Nanobody replacements against a Spiribacter glutaredoxin family protein

The target was a glutaredoxin family protein from Spiribacter sp. 2438.

Target sequence: MKVMHFYTTEGCRLCDEALQWVIPIMERLSVKLEVIEIMDEASLEKAYGERIPVLAWSHGAESLDWPFDRAAVYRFGMHS

Starting nanobody, numbered sequentially along the chain: EVQLVESGGGLVQPGGSLRLSCTASGMIYRILYIGWYRQAPGNQRELAATINSSGVTDYADSVKGRFTISRDKNTVYLQMNSLKPEDTAVYYCHLAELLHGGTTYKYWGQGTQVTVSS

The predicted pose of the binder on its target:
């Protein structure tokens, strides 16, 4: 099953604001979304710590880095 | 378990106003946002307005300037002004919760009918 990951950390207001409108888009596209706390693992913090918020498919290397808008999120969610 | 109870729907004439309310109860770990979706007959449920835990609001383009979302603790209000026939829909209170492990969980109210008609 394909899962979209949203990489974030607690206290990232920019991430929280983006997530507020990203969740409805993923629901409209019928894409399962998991919110990943990067501080839980050192490898995630190293990979994403200066890049969050980031969207990425669980099954590939492709990611959508900030800044992104609604259209970019729609396109990314539609074209895995 | 989280329960959402909404009220305030009804029948109004075009140009009229309604105020919806939604009270969330139960144990909530982390609220991402709370707000309103609406569903007109034959259409998909669409976002109308949300407010996050920091008070940041988000609106569908179709309601901007006419609808105002606000929050007082566990109660969220949607002030709907300058109502149009195309605003006719069932309005659902909606809460997105972040669970441990990163799963988002979504709660829906029963819905309240808003009808804008002359």
């Amino acid at each position: 099953m394909k899962v979209m990951h949203f990489y974030t950390t607690e206290g990232c207001r920019l991430c929280d604001e983006a997530l507020q409108w990203v969740i409805p888009i993923m629901e409209r596209l019928s894409v399962k979304l998991e919110v990943i706390e990067i501080m839980d693992e050192a490898s995630l913090e190293k990979a994403y710590g200066e890049r969050i918020p980031v969207l990425a498919w669980s099954h590939g290397a492709e990611s959508l880095d900030w800044p992104f808008d609604r259209a970019a999120v729609y396109r990314f969610g539609m074209h895995s | 378990e989280v329960q959402l109870v909404e009220s305030g729907g009804g029948l109004v004439q075009p140009g009229g106003s309604l105020r919806l309310s939604c009270t969330a109860s139960g144990m909530i770990y982390r609220i991402l946002y709370i707000g309103w979706y609406r569903q007109a007959p034959g259409n998909q449920r669409e976002l109308a307005a949300t407010i996050n835990s920091s008070g940041v609001t988000d609106y569908a383009d179709s309601v901007k300037g006419r609808f105002t979302i606000s929050r007082d603790k566990n109660t969220v209000y949607l002030q709907m002004n300058s109502l149009k026939p195309e605003d006719t829909a069932v309005y659902y209170c909606h809460l997105a919760e972040l669970l441990h492990g990163g799963t988002t969980y979504k709660y829906w109210g029963q819905g309240t009918q808003v009808t804008v008609s002359s």

All structures and binding effects here were computed, and none was tested experimentally.

Trial 1 made the replacements V56H/L98I. Binder V56 in CDR2 lay against target E17 and hydrogen-bonded through its backbone to target Q20, while L98 in CDR3 rested on target V35. The resulting nanobody was predicted to bind more loosely than the start, which remained the current lead. It could not be placed reliably on the target, so no contacts explained the loss.

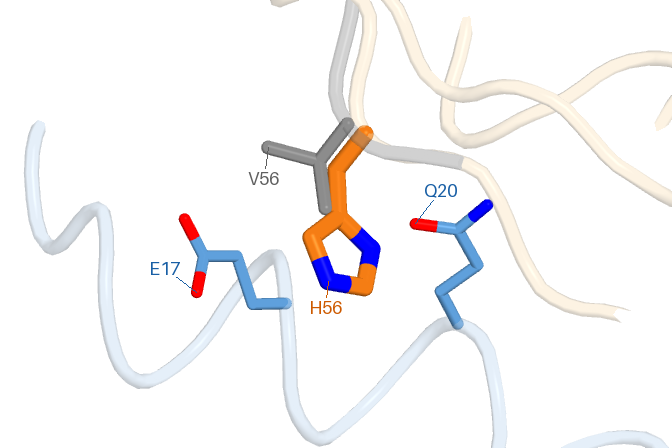
V56H beside target E17 and Q20, with the old side chain gray, the new one orange and target residues blue. These views use one predicted model apiece and draw its polar contacts as dashes; the text goes by what most predictions agree on, which may be fewer bonds.

Trial 2 was G101M/G102Y in CDR3. Binder G101 grazed target V35, and G102 shared a backbone hydrogen bond with it. The variant's affinity was estimated to be lower than that of the current lead, and it was dropped. Its binding position was uncertain. Bulky side chains may have disfavored a loop shape that glycine allowed.

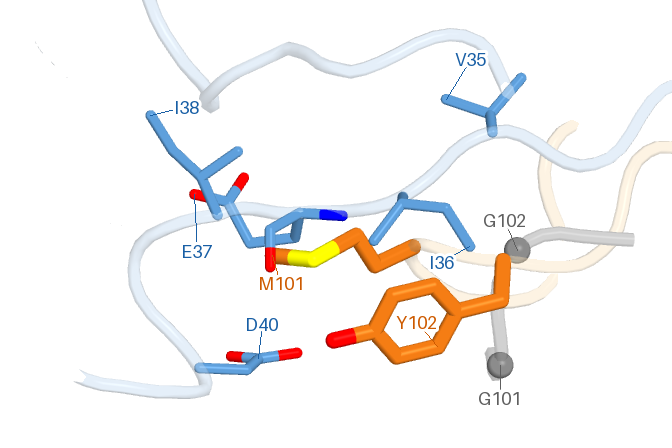
G101M/G102Y laid onto the earlier design's pose, near target V35, E37 and D40.

Trial 3 was T50Y/I51Q in CDR2. Binder T50 hydrogen-bonded to target Q20, which I51 only brushed. The predicted effect was weaker binding, so the lead stood. No dependable arrangement emerged. Tyrosine may have been too large for the space by Q20, or glutamine may have disturbed a position that usually faces the nanobody's core.

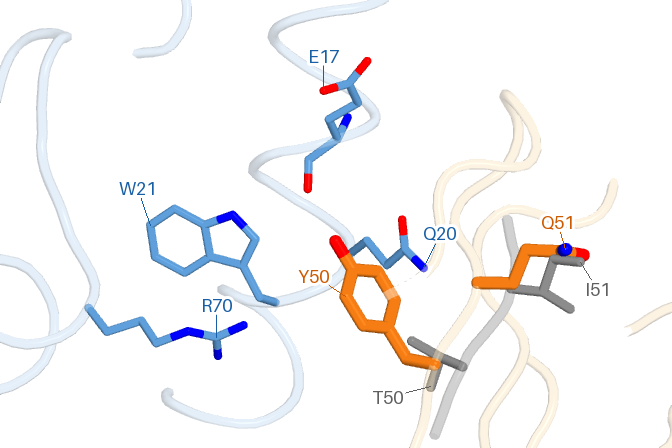
T50Y/I51Q laid onto the earlier design's pose, near target E17, Q20, W21 and R70.

Trial 4 was T104V in CDR3, where the threonine lightly touched target I23, L33 and V35. With this replacement, affinity was expected to increase greatly, and the variant became the current lead. Binder V104 settled against target I23. Valine is about the size of threonine but has a methyl in place of the hydroxyl, which probably suited this hydrophobic patch better.

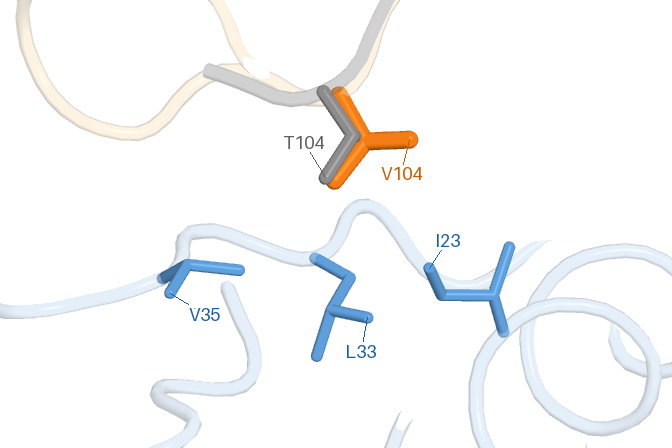
T104V with target I23, L33 and V35.

Trial 5 was G101F, at the binder glycine that skimmed target V35. In this binder, the replacement reduced predicted binding and was not kept. The phenylalanine found no lasting partner on the target, so it may have cost loop flexibility while leaving a hydrophobic ring exposed.

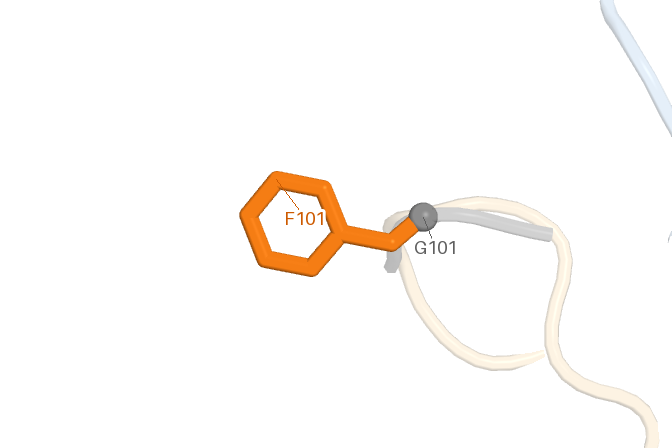
G101F, with no target residue close enough to be drawn.

Trial 6 was T50L/D58S. Binder T50 hydrogen-bonded to target Q20, and binder D58 formed a salt bridge with target R70. The result was modelled as a far looser binder than the current lead and was discarded. Its placement was unreliable. Leucine cannot make threonine's side-chain hydrogen bond and serine cannot make a salt bridge, but the trial did not separate their effects.

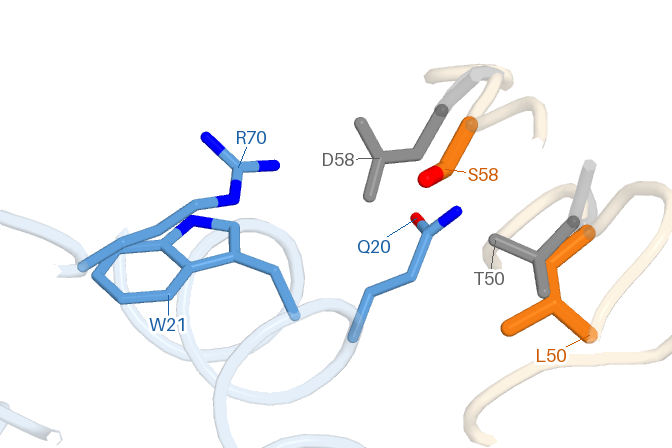
T50L/D58S with target Q20, W21 and R70.

Trial 7 was V56T/G101D. Binder V56 contacted target E17 and Q20, and G101 just reached target V35. Affinity was estimated to be close to that of the current lead, which was retained. Binder T56 kept valine's packing and backbone bond and added a hydrogen bond to E17, while D101 made no persistent contact. Threonine's similar shape probably preserved the fit, and its new bond may only have replaced one to water.

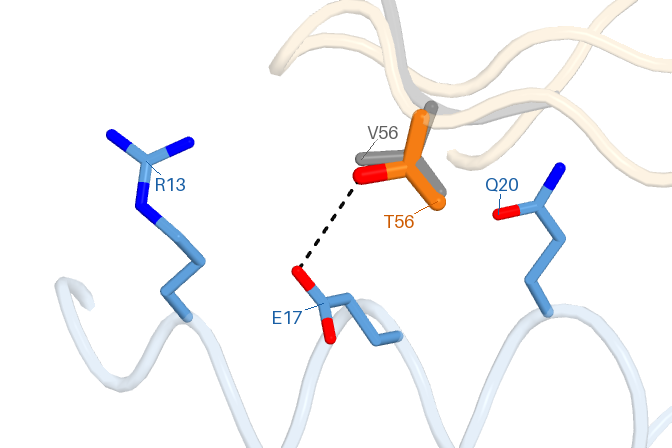
V56T with target R13, E17 and Q20.

Trial 8 was Y33H/N52F. Binder Y33 in CDR1 lay across target Q20, I23 and P24, while N52 in CDR2 pressed against Q20 and hydrogen-bonded to it. The computed effect was much weaker binding, and the lead was unchanged. The complex had no well-defined geometry. Histidine offers less hydrophobic surface than tyrosine, and phenylalanine lacks asparagine's amide, so either could have spoiled the fit around Q20.

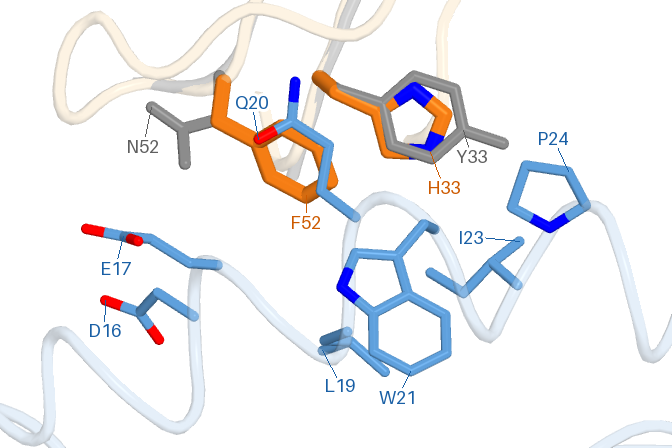
Y33H/N52F laid onto the earlier design's pose, near target L19, Q20, I23 and P24.

Trial 9 was D58I/A96V. Binder D58 paired with target R70, while A96 in CDR3 had no regular contact with the target. With these replacements, affinity was predicted to increase, and both entered the current lead. Binder I58 gave up the salt bridge and packed against target Q20 and W21, while V96 grazed target I23. Covering the tryptophan may have been worth more than an exposed charge pair, although V96 could also have contributed.

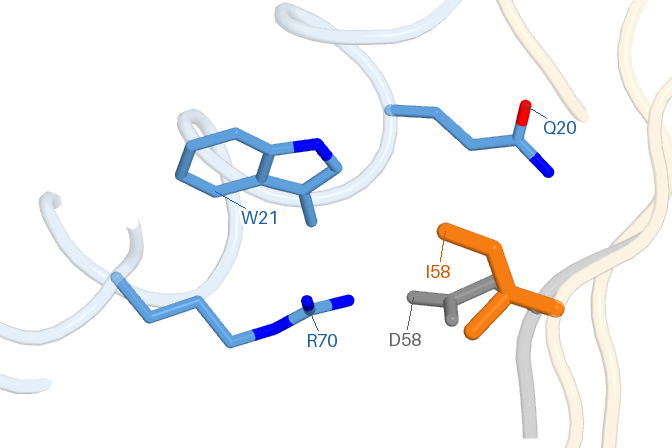
D58I with target Q20, W21 and R70.

Trial 10 was V104A, shortening the binder side chain that sat against target I23. This sharply reduced modelled binding, so valine stayed. Alanine only brushed target V35. The backbone bonds from binder T50 to target Q20 and binder G102 to target V35 disappeared, as did the packing of binder K106 on target E27. New contacts from binder L32, Y37 and L47 to target D16, E27 and P24, respectively, did not compensate. Together with T104V, this suggested that position 104 needed bulk as well as nonpolar character.

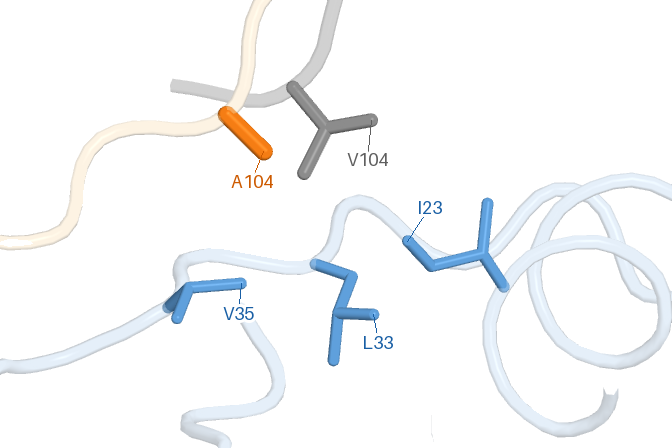
V104A with target I23, L33 and V35.

Trial 11 was N52Y/L98G. Binder N52 hydrogen-bonded to target Q20, and L98 covered target V35. The resulting nanobody was predicted to bind far more loosely than the current lead and was set aside. With no trustworthy model of the complex, the cause remained open. A ring at 52 might have crowded Q20, and glycine at 98 removed a hydrophobic side chain.

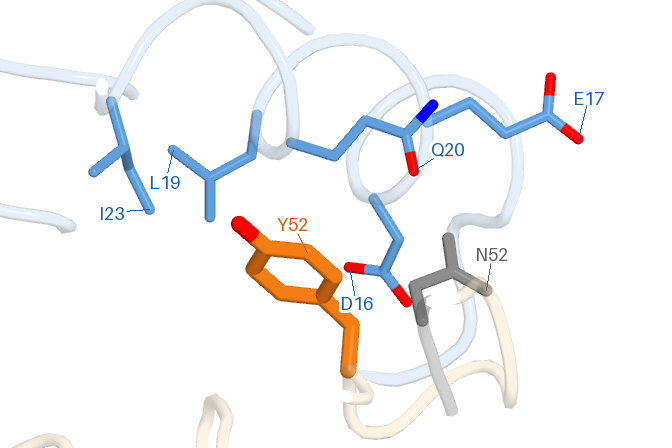
N52Y with target D16, E17, L19, Q20 and I23.

Trial 12 was T50A/V96I. Binder T50 hydrogen-bonded to target Q20 through both side chain and backbone, while V96 lightly touched target I23. Affinity was estimated to be far lower than that of the current lead, and neither replacement was kept. The binding position was again unresolved. Losing the threonine hydroxyl was a plausible cause, as was crowding by the larger residue at 96.

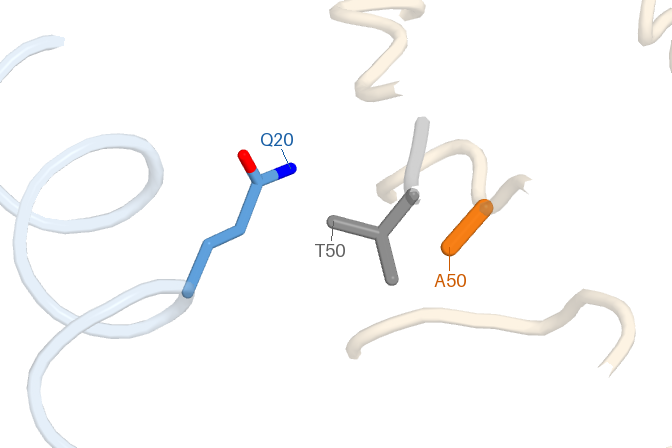
T50A with target Q20.

Trial 13 was S54Y/L98I. Binder S54 in CDR2 scarcely reached target R13, and L98 rested on target V35. The predicted effect was stronger binding, making this the current lead. Binder Y54 lay against target R13 and D16, while I98 only skimmed target L19 and V35.

The surrounding contacts shifted too. Binder Y29 gained packing and a hydrogen bond with target E10, and binder L32 reached target D16. Binder G102 lost its backbone bond to target V35, V104 moved from target I23 to V35, and K106 now met target E27 through a salt bridge without packing against it. The broad tyrosine ring seemed the likelier source of the gain, but neither replacement was tested alone.

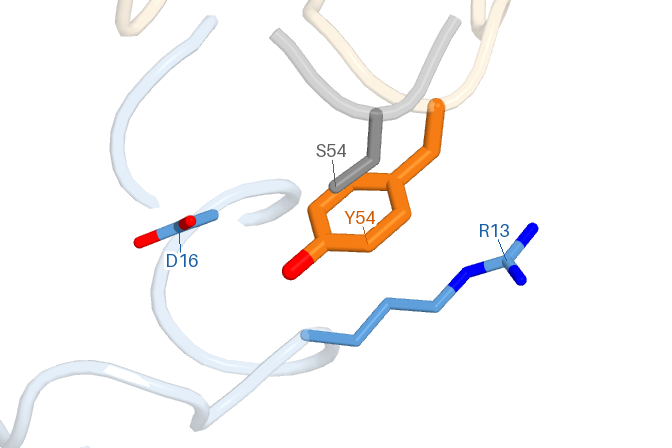
S54Y with target R13 and D16.

Trial 14 was Y54R, at the binder ring lying against target R13 and D16. With this replacement, affinity was expected to decrease, so tyrosine stayed. Arginine still packed against R13 but put one positive charge beside another, and binder G101 lost a backbone hydrogen bond with target E37. Repulsion probably made it a poorer fit than the neutral ring.

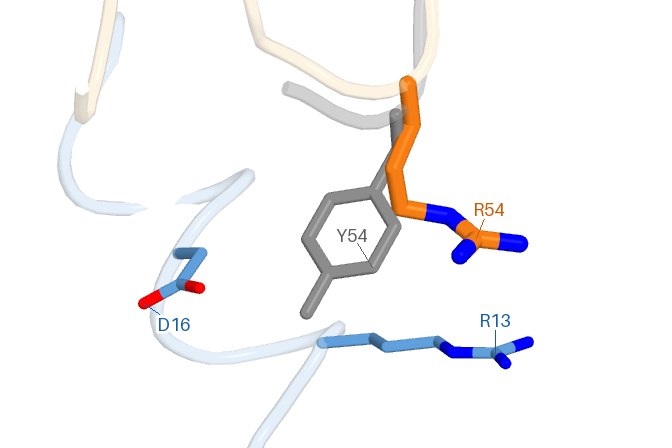
Y54R with target R13 and D16.

Trial 15 was K106G, at the CDR3 lysine that paired with target E27. In this binder, it reduced predicted binding and was dropped. Glycine made no sustained contact. Binder I98 and G102 engaged target V35 and V104 returned to target I23, but binder Y29 and L32 lost hold of target E10 and D16, respectively. The salt bridge may have helped seat the whole nanobody as well as providing local attraction.

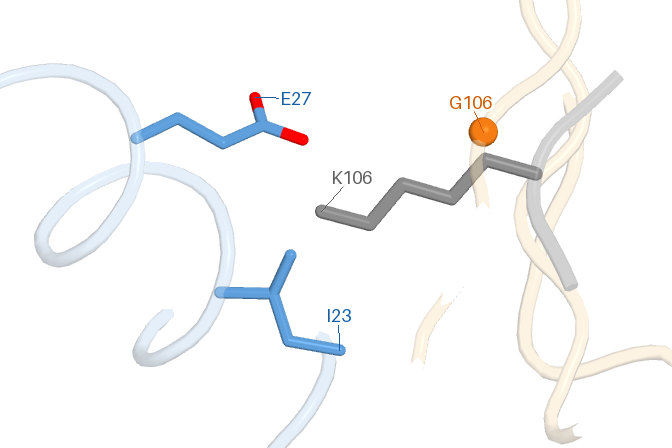
K106G with target I23 and E27.

Trial 16 was Y54E/G102K. Binder Y54 covered target R13 and D16, while G102 grazed target V35 and E37. The result was modelled as a far looser binder than the current lead and was rejected. Binder E54 formed a salt bridge with target R13, and K102 lay along target E37 and paired with D40. Target E10 exchanged its contacts with binder Y29 and H100 for ones with R30 and G101. Exposed salt bridges often yield little because charged groups must shed water, so they may not have repaid the loss of the ring or the flexible glycine.

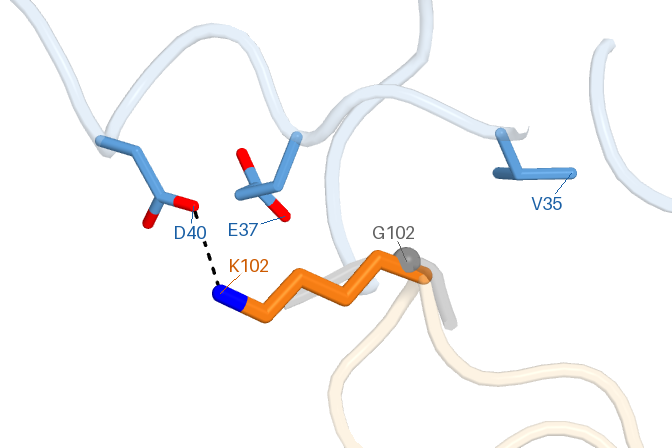
G102K with target V35, E37 and D40.

Trial 17 was V104I/K106G. Binder V104 rested on target V35, and K106 paired with target E27. Affinity was estimated to be lower than that of the current lead, which stood. Binder I104 spread across target I23, L33 and V35, and G102 regained its backbone bond to V35. However, the E27 salt bridge was gone, and binder Y29 and H100 let go of target E10. Since K106G alone had also lowered predicted binding, isoleucine apparently failed to rescue it but was not necessarily harmful itself.

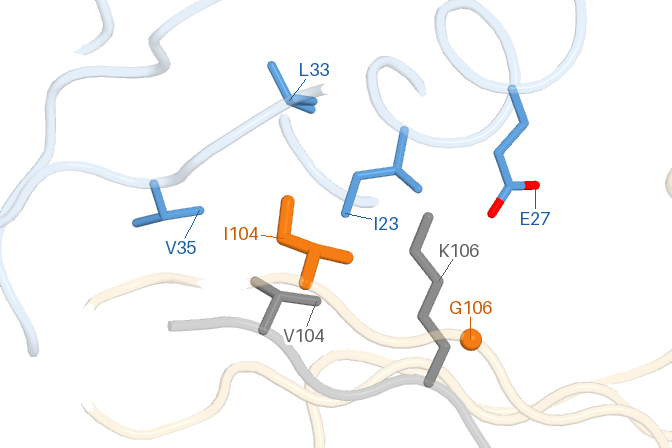
V104I/K106G with target I23, E27, L33 and V35.

The best design overall came from trial 13 and carried S54Y/D58I/A96V/L98I/T104V. It was predicted to bind far more strongly than the start, with a confidently modelled interface.

Final sequence: EVQLVESGGGLVQPGGSLRLSCTASGMIYRILYIGWYRQAPGNQRELAATINSYGVTIYADSVKGRFTISRDKNTVYLQMNSLKPEDTAVYYCHLVEILHGGTVYKYWGQGTQVTVSS

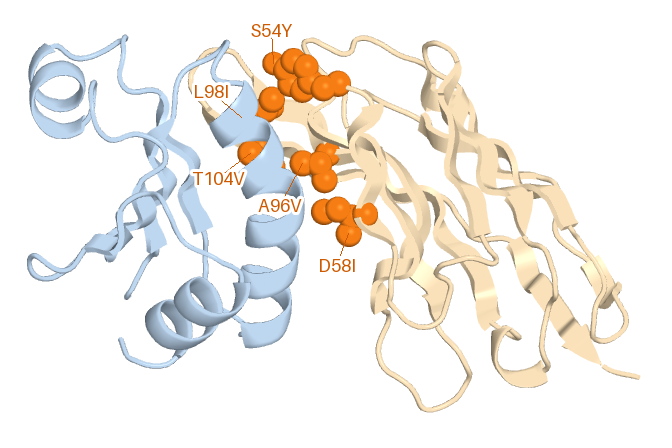
The whole final complex, with the target pale blue, the binder pale orange and side chains that differ from the start as orange spheres.

The predictions favored a binder that surrounded target Q20, with small hydrogen-bonding side chains at binder T50 and N52, an aromatic ring at Y33, and valine or threonine at 56 beside target E17. Around that center, they favored a branched hydrophobic residue at binder 104 for the target I23/V35 patch, the clearest single gain, and lysine at 106 opposite target E27. Binder I58 against target W21 and a neutral ring at 54 against target R13 and D16 also belonged to the preferred design, though each arrived with another replacement. Binder Y29, R30, L32, L47, H100 and the G101 backbone completed the interface.

The predictions argued against alanine or threonine at binder 104, a bulky hydrophobic residue at 101, arginine at 54 and removal of the lysine at 106. Every variant that replaced binder Y33, T50, N52 or G102 also fared worse, although those changes always came in pairs. Overall, well-placed nonpolar packing around an intact polar center did more for predicted binding than added surface charges.